The target is a bacterial signal transduction protein (EAL/GGDEF domain protein).

Target sequence: MKKRTLKDQLNLACGLCENNLKFDFTFAFQPIVDVNKEEIFAYEALVRGLNGEGAEEILSKVNDTNRYRFDQECRIRSIFLAQKLGMKECISINFLPNAIYSPELCIRTTIAAAEKANFPLGKIIFEVTESEQIHDPKKLLTIFQYYQNRGFTTAIDDFGAGYAGLGLLSDFQPNFIKIDIKLVRNINANPVKQAMVKGIILTVNLLNIKIIAEGIETAEEARWFKENGISLMQGYYFARPGFECLPKVTNWSLTD

Starting nanobody, numbered sequentially along the chain: QVQLVESGGGLVQTGGSLRLSCAASGRTFSISAMGWFRQAPGKEREFVSSINLLGGVTFYANSVKGRFTISRDNAKNTVYLQMNSLKAEDTAVYYCAAQDKDSIPGNHPEHYAYWGQGTQVTVSS

Predicted starting complex, target first:
Amino acid sequence: MKKRTLKDQLNLACGLCENNLKFDFTFAFQPIVDVNKEEIFAYEALVRGLNGEGAEEILSKVNDTNRYRFDQECRIRSIFLAQKLGMKECISINFLPNAIYSPELCIRTTIAAAEKANFPLGKIIFEVTESEQIHDPKKLLTIFQYYQNRGFTTAIDDFGAGYAGLGLLSDFQPNFIKIDIKLVRNINANPVKQAMVKGIILTVNLLNIKIIAEGIETAEEARWFKENGISLMQGYYFARPGFECLPKVTNWSLTD
Amino acid sequence: QVQLVESGGGLVQTGGSLRLSCAASGRTFSISAMGWFRQAPGKEREFVSSINLLGGVTFYANSVKGRFTISRDNAKNTVYLQMNSLKAEDTAVYYCAAQDKDSIPGNHPEHYAYWGQGTQVTVSS
């Protein structure tokens, strides 16, 4: 009996993955660090072209006819690449909410990929941005609740850069929020940003939501977040994304 | 050290109700979310319900939503699971679990640092 490939099993589970993508892609991984423990908490999988082209170039090739296949391939390929690289940490995978045709079918595809790769489900973080979800918040809530109830850890990206932040949290409590770079940049010297982020910190602590501060580029930015109780951080200060590799953090210092 | 002790399990007929309790002792200040998991014979341990530290955020597996209610009394360091409209499929060992404040949050067993010994719930026709 021929052994079915993972791709064959996932295609059968998806039912909407008949159209082949007319482009190829891979991933870079960027650490999300815990500055209190001085260890890497997770890696975010960031789509790249095969020659290192950025995410914008690859995402420009995604349209209404290939979106579902692209989203499935992102999960499959990122999980397998993580396994190939020996990742022991959590993986954060960006999901396209409009590409989730059936939450149940898509979660089965993720489970199948993780099982085949021997990657623990509890170490997968389901990450979405608010860009399209703001126009259909009820669909977003349904998807998040479905994934959380199946044991997936959830994160909302770009929090605080837009218009639906606290209102969204009243309807749905993810496990993580990622504070957008627009709030993080130069926060150590910006009293308005400090006031806004302190309010967010107070709110999410009451909701058992953890914060990841993204876009950290200086020791002063990192130190401000650490002094305000935030230990999970991501940014060039710690490591740039590594093309098809797992970068190490070589500088844990938060002093000048 | 955190210890979790479940109680309230037993035999009940289909359509009946049970209330499970789980008392935490020891270093209870390190506990954040608490929850319930269950394991039927020959099956993997599955998530049932969880509740955050303050009691305002709850989660339920789809198979129990609308029938089970989780609640928490922090003065007693105790979490409860009210199980109504019980079905034969609810037969399992029910485990109390608690997250450490430093743990990765989520509803998978790997997200829970502390576990009870379990209490048997049997639903007969």

All structures and binding outcomes here were computed, not measured.

The first mutant, with arginine in place of the nanobody's Ser32, tyrosine in place of Pro105 and glutamine in place of Asn107, was a poorer predicted binder. Neither it nor the starting design could be placed reliably on the target, so contacts offered no explanation. The starting design remained the parent sequence.

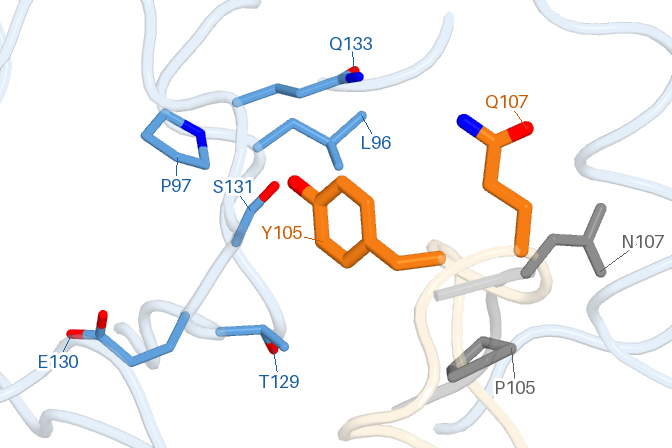
Tyrosine for Pro105 and glutamine for Asn107 (old side chains gray, new orange) near target Leu96, Pro97 and Glu130 (blue), with the old binder laid onto the new pose. Only one of the repeated predictions is pictured each time, with dashes for its possible hydrogen bonds; the description keeps to bonds found in a majority of the models.

Histidine in place of Phe59 and tyrosine in place of His108 gave a better predicted binder, which became the parent sequence. A defined pose emerged, with His59 in CDR2 against the target's Gln148 and Tyr108 in CDR3 against its Leu121, Gly122, Gly151 and Phe152. Glycines leave backbone exposed, which may suit a flat ring, though neither change could be credited alone.

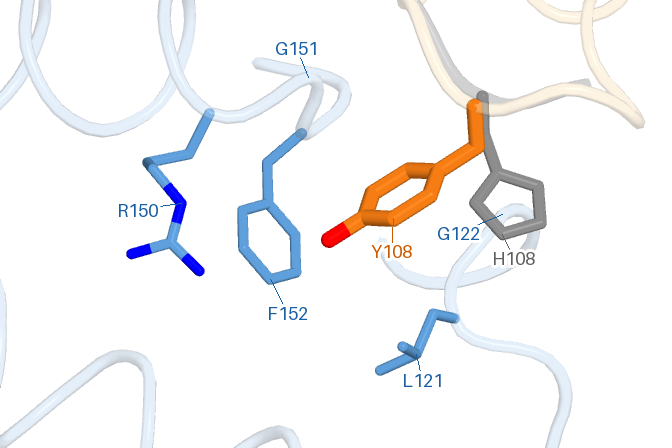
Tyrosine in place of His108, with target Leu121, Gly122, Gly151 and Phe152.

With phenylalanine in place of Leu54, aspartate in place of Pro105 and glycine in place of Asn107, the next mutant was a much poorer predicted binder. Leu54 had touched the target's Leu206, Pro105 its Asn175, Phe176 and Lys210, and Asn107 had formed a backbone hydrogen bond with its Gly151. The pose became uncertain, perhaps because removing proline and adding glycine loosened CDR3.

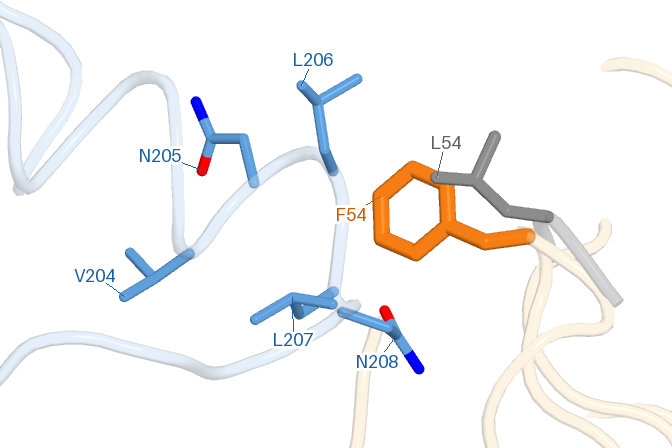
Phenylalanine in place of Leu54 near target Leu206, with the mutant laid onto the parent's pose.

Serine in place of His59 plus histidine in place of Ile104 made a poorer predicted binder. His59 had met the target's Gln148 and Ile104 its Cys90, but the mutant had no dependable pose. A polar ring may have been a bad substitute for isoleucine's hydrophobic side chain.

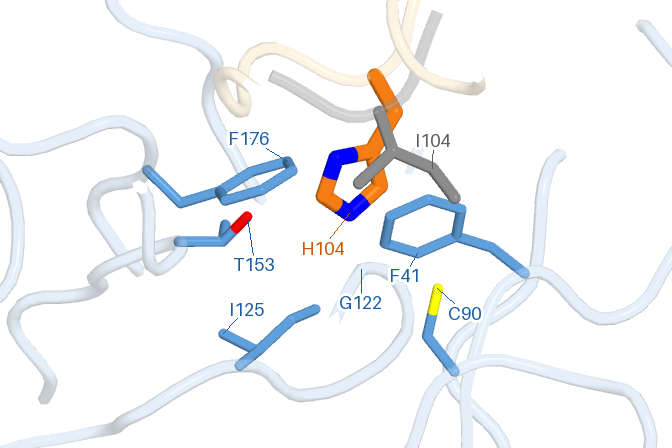
Histidine in place of Ile104, with target Phe41, Cys90 and Phe176.

Aspartate in place of Tyr108 produced a much poorer predicted binder. Tyrosine had covered the target's Leu121, Gly122, Gly151 and Phe152, whereas the mutant could not be positioned with confidence. Burying a short, charged side chain on this largely nonpolar patch was probably costly.

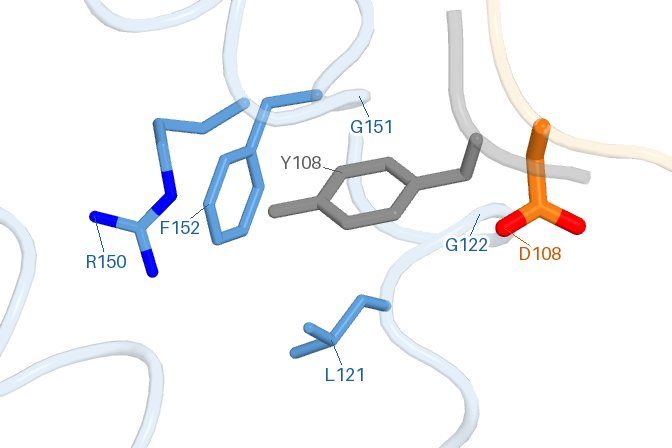
Aspartate in place of Tyr108, with target Leu121, Gly122, Gly151 and Phe152.

The mutant with valine in place of Ser32 was a better predicted binder and took over as the parent sequence. Both side chains, in CDR1, only grazed the target's Asn208. However, the binder's Asn52 and Gly55 gained hydrogen bonds to the backbone of the target's Leu206, so valine may have helped indirectly by settling neighboring CDR2.

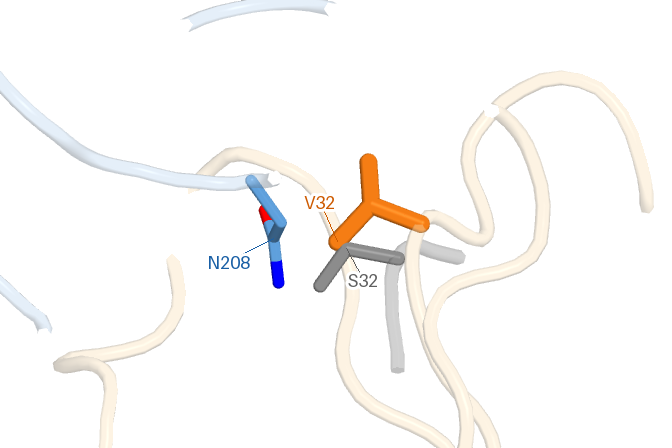
Valine in place of Ser32, with target Asn208.

Phenylalanine in place of His111 yielded a poorer predicted binder. Histidine had hydrogen-bonded to the backbone of the target's Gly122, which phenylalanine's ring cannot do, and the new ring lay against the target's Cys90 instead. Some contacts appeared elsewhere, but hydrogen bonds to the target's Leu206 and Thr153 vanished, suggesting that His111 helped hold the interface in register.

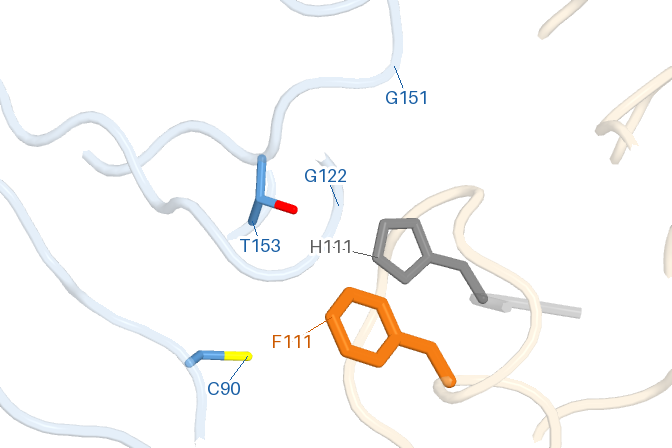
Phenylalanine in place of His111, with target Cys90 and Gly122.

A better predicted binder, and the next parent sequence, came from methionine in place of Tyr108. Methionine kept the contacts with the target's Leu121, Gly151 and Phe152 but left Gly122, while the binder's Ile104 lost touch with the target's Phe41. Those losses did not explain the gain, although a flexible, nonpolar chain may have fitted the patch more comfortably.

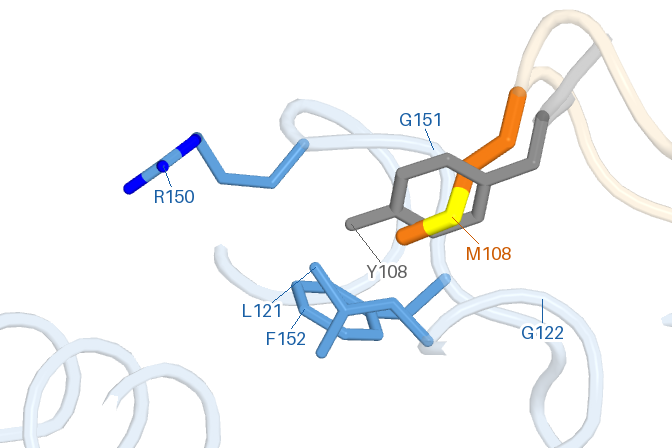
Methionine in place of Tyr108, with target Leu121, Gly151 and Phe152.

Leucine in place of Ile104, together with asparagine in place of Gly106, gave a much poorer predicted binder with no trustworthy pose. Ile104 had rested on the target's Cys90, and Gly106 had skimmed its Gly151, Thr153 and Asn175. There may have been no room for a side chain at 106, or leucine's different branching may have been at fault.

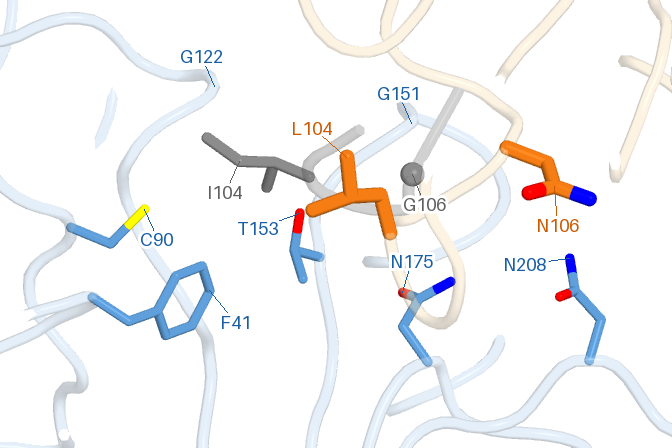
Leucine for Ile104 and asparagine for Gly106 near target Cys90, Gly151, Thr153 and Asn175, with the mutant laid onto the parent's pose.

The next mutant carried histidine in place of Val32, valine in place of Pro105 and methionine in place of Glu110, and was a poorer predicted binder. His32 only brushed the target's Asn208, where valine had by now sat snugly. Val105 kept the backbone hydrogen bond to the target's Thr153 but no longer reached Phe176. Met110 touched the target's Gly122 and Lys123 without glutamate's hydrogen bond to Gly122. Any of these losses could have mattered.

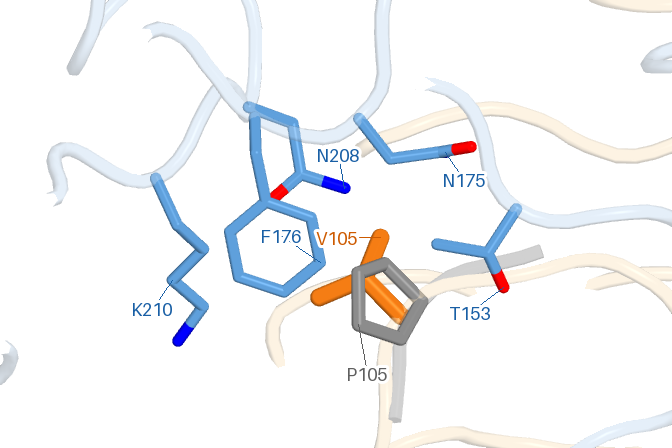
Valine in place of Pro105, with target Thr153, Asn175, Phe176 and Lys210.

Arginine in place of Val32 made a much poorer predicted binder. Valine had nestled against the target's Asn208, but with arginine the pose was unresolved. A long, charged side chain was probably too much for this spot.

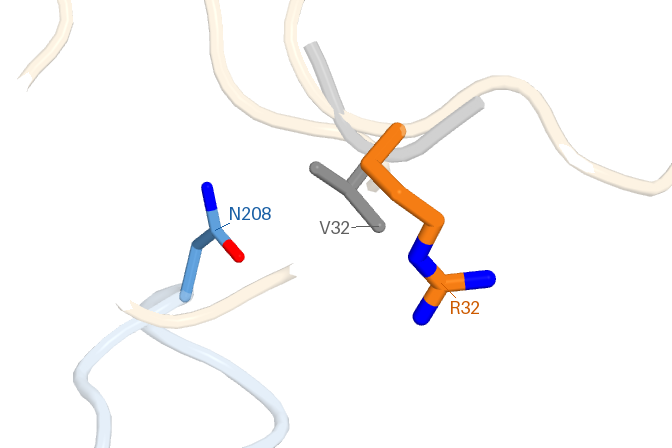
Arginine in place of Val32 near target Asn208, with the mutant laid onto the parent's pose.

Threonine in place of His59, histidine in place of Met108 and isoleucine in place of Glu110 together gave a better predicted binder, which became the parent sequence. Thr59 made no lasting contact, where histidine had grazed the target's Gln148. His108, the original residue restored, regained the target's Gly122 but left Phe152. Ile110 traded glutamate's hydrogen bond for nonpolar contact with the target's Gly122 and Lys123.

Elsewhere, the binder's Gln99 gained a hydrogen bond to the target's Asn208, and Ile104 moved from Cys90 to the target's Phe41 and Phe176, while backbone hydrogen bonds to its Thr153 and Lys210 were lost. This reseating of CDR3 may have brought the benefit, but no single change could be credited.

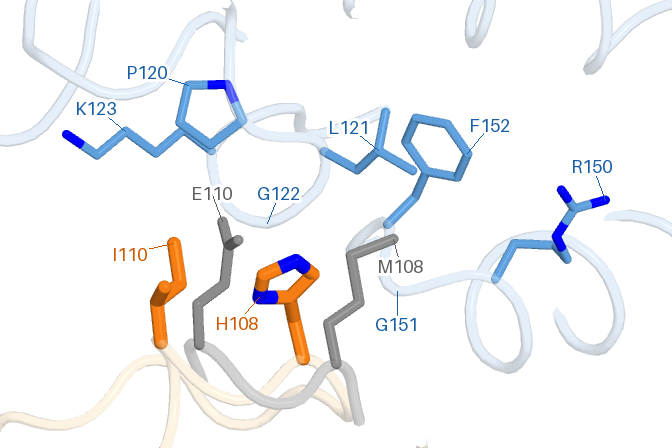
Histidine for Met108 and isoleucine for Glu110, with target Leu121, Gly122, Lys123 and Gly151.

With tyrosine in place of Pro105, the mutant was a much poorer predicted binder and lacked a reliable pose. Proline had fitted among the target's Asn175, Phe176, Asn208 and Lys210, with a backbone hydrogen bond to Asn175. Its compact ring probably both filled this site and fixed the loop's shape.

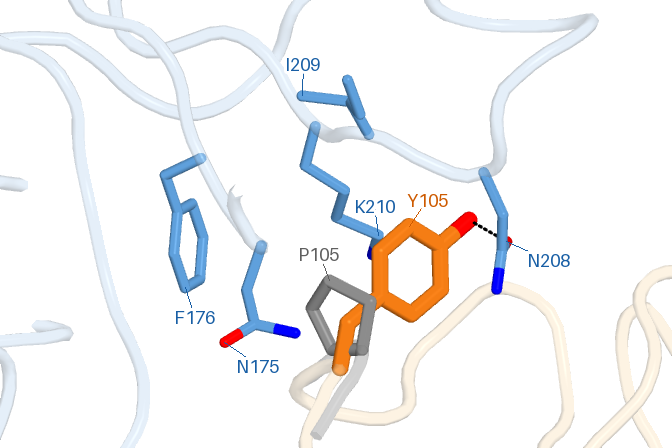
Tyrosine in place of Pro105, with target Asn175, Phe176, Asn208 and Lys210.

Serine in place of Asp102 resulted in a much poorer predicted binder. Aspartate had lain against the target's Lys37, and without it no convincing pose was found. Attraction between the opposite charges was a plausible reason for its importance.

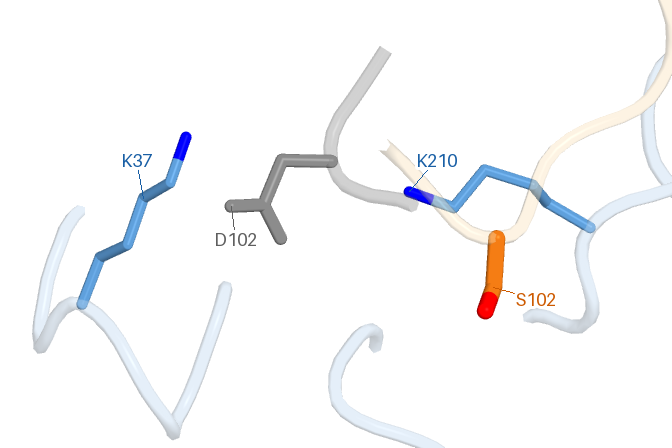
Serine in place of Asp102 near target Lys37 and Lys210, with the mutant laid onto the parent's pose.

The mutant with leucine in place of Ile104 and aspartate in place of Asn107 was a much poorer predicted binder. Leucine kept the target's Phe41 but lost Phe176. Asn107 had hydrogen-bonded to the backbone of the target's Gln148, whereas aspartate, whose side chain cannot donate such a bond, made only glancing contact. The binder's Pro105 also lost its bond to the target's Asn175, though Ser103 regained one to Lys210.

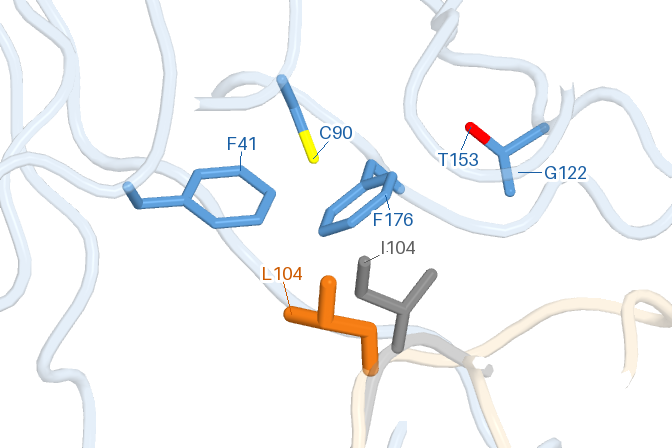
Leucine in place of Ile104, with target Phe41 and Phe176.

Tyrosine in place of Asn52 and methionine in place of Ile110 left a comparable predicted binder, so the parent sequence stayed. Asn52 had touched only the target's Asn208, while tyrosine spanned Asn205 to Asn208 and hydrogen-bonded to the Asn205 backbone. Met110 added contact with the target's Pro120. Losses elsewhere, including Gln99's hydrogen bond and Pro105's contact with the target's Phe176, may have offset these gains.

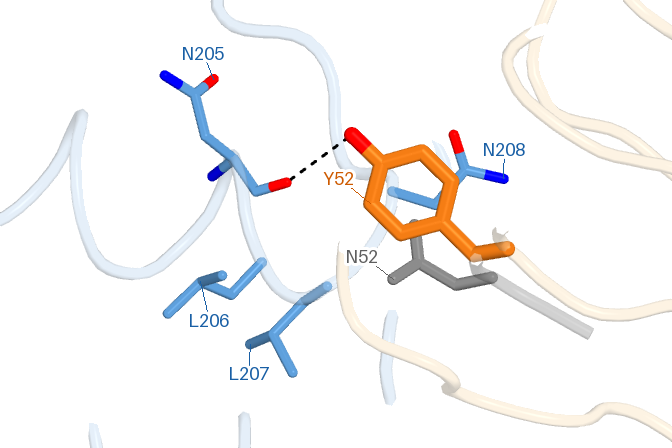
Tyrosine in place of Asn52, with target Asn205, Leu206, Leu207 and Asn208.

The best design was therefore the twelfth mutant, a far better predicted binder than the start, with a confidently modelled interface. It differed from the start by valine in place of Ser32, threonine in place of Phe59 and isoleucine in place of Glu110.

Final sequence: QVQLVESGGGLVQTGGSLRLSCAASGRTFSIVAMGWFRQAPGKEREFVSSINLLGGVTTYANSVKGRFTISRDNAKNTVYLQMNSLKAEDTAVYYCAAQDKDSIPGNHPIHYAYWGQGTQVTVSS

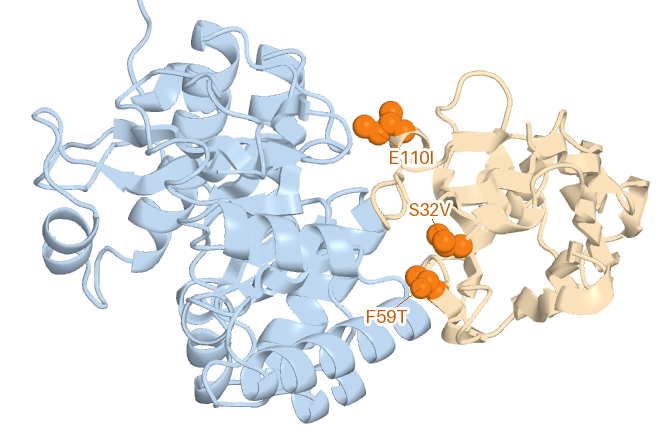
The final complex, with the target pale blue, the binder pale orange and side chains that differ from the start as orange spheres.

The predictions favored an interface carried mainly by CDR3: acidic Asp102 beside the target's Lys37, hydrophobic Ile104 against its Phe41 and Phe176, and compact Pro105 among its Asn175, Phe176, Asn208 and Lys210. They favored polar side chains able to form hydrogen bonds at binder positions 99, 107 and 111, facing the target's Asn208 and the backbones of its Gln148 and Gly122. Position 108 suited a sizeable, uncharged residue over the target's Leu121 and Gly151, and position 110 accepted a nonpolar one beside its Lys123. Outside CDR3, small, nonpolar valine was preferred at 32, while the binder's Leu54 and Val57 covered the target's helix at Leu206 and Leu207.

The predictions argued against arginine at 32, serine at 102, tyrosine at 105, aspartate at 108 and phenylalanine at 111, each tested alone. Replacing Ile104, Gly106 or Asn107 also looked unfavorable, though only in combination with other changes.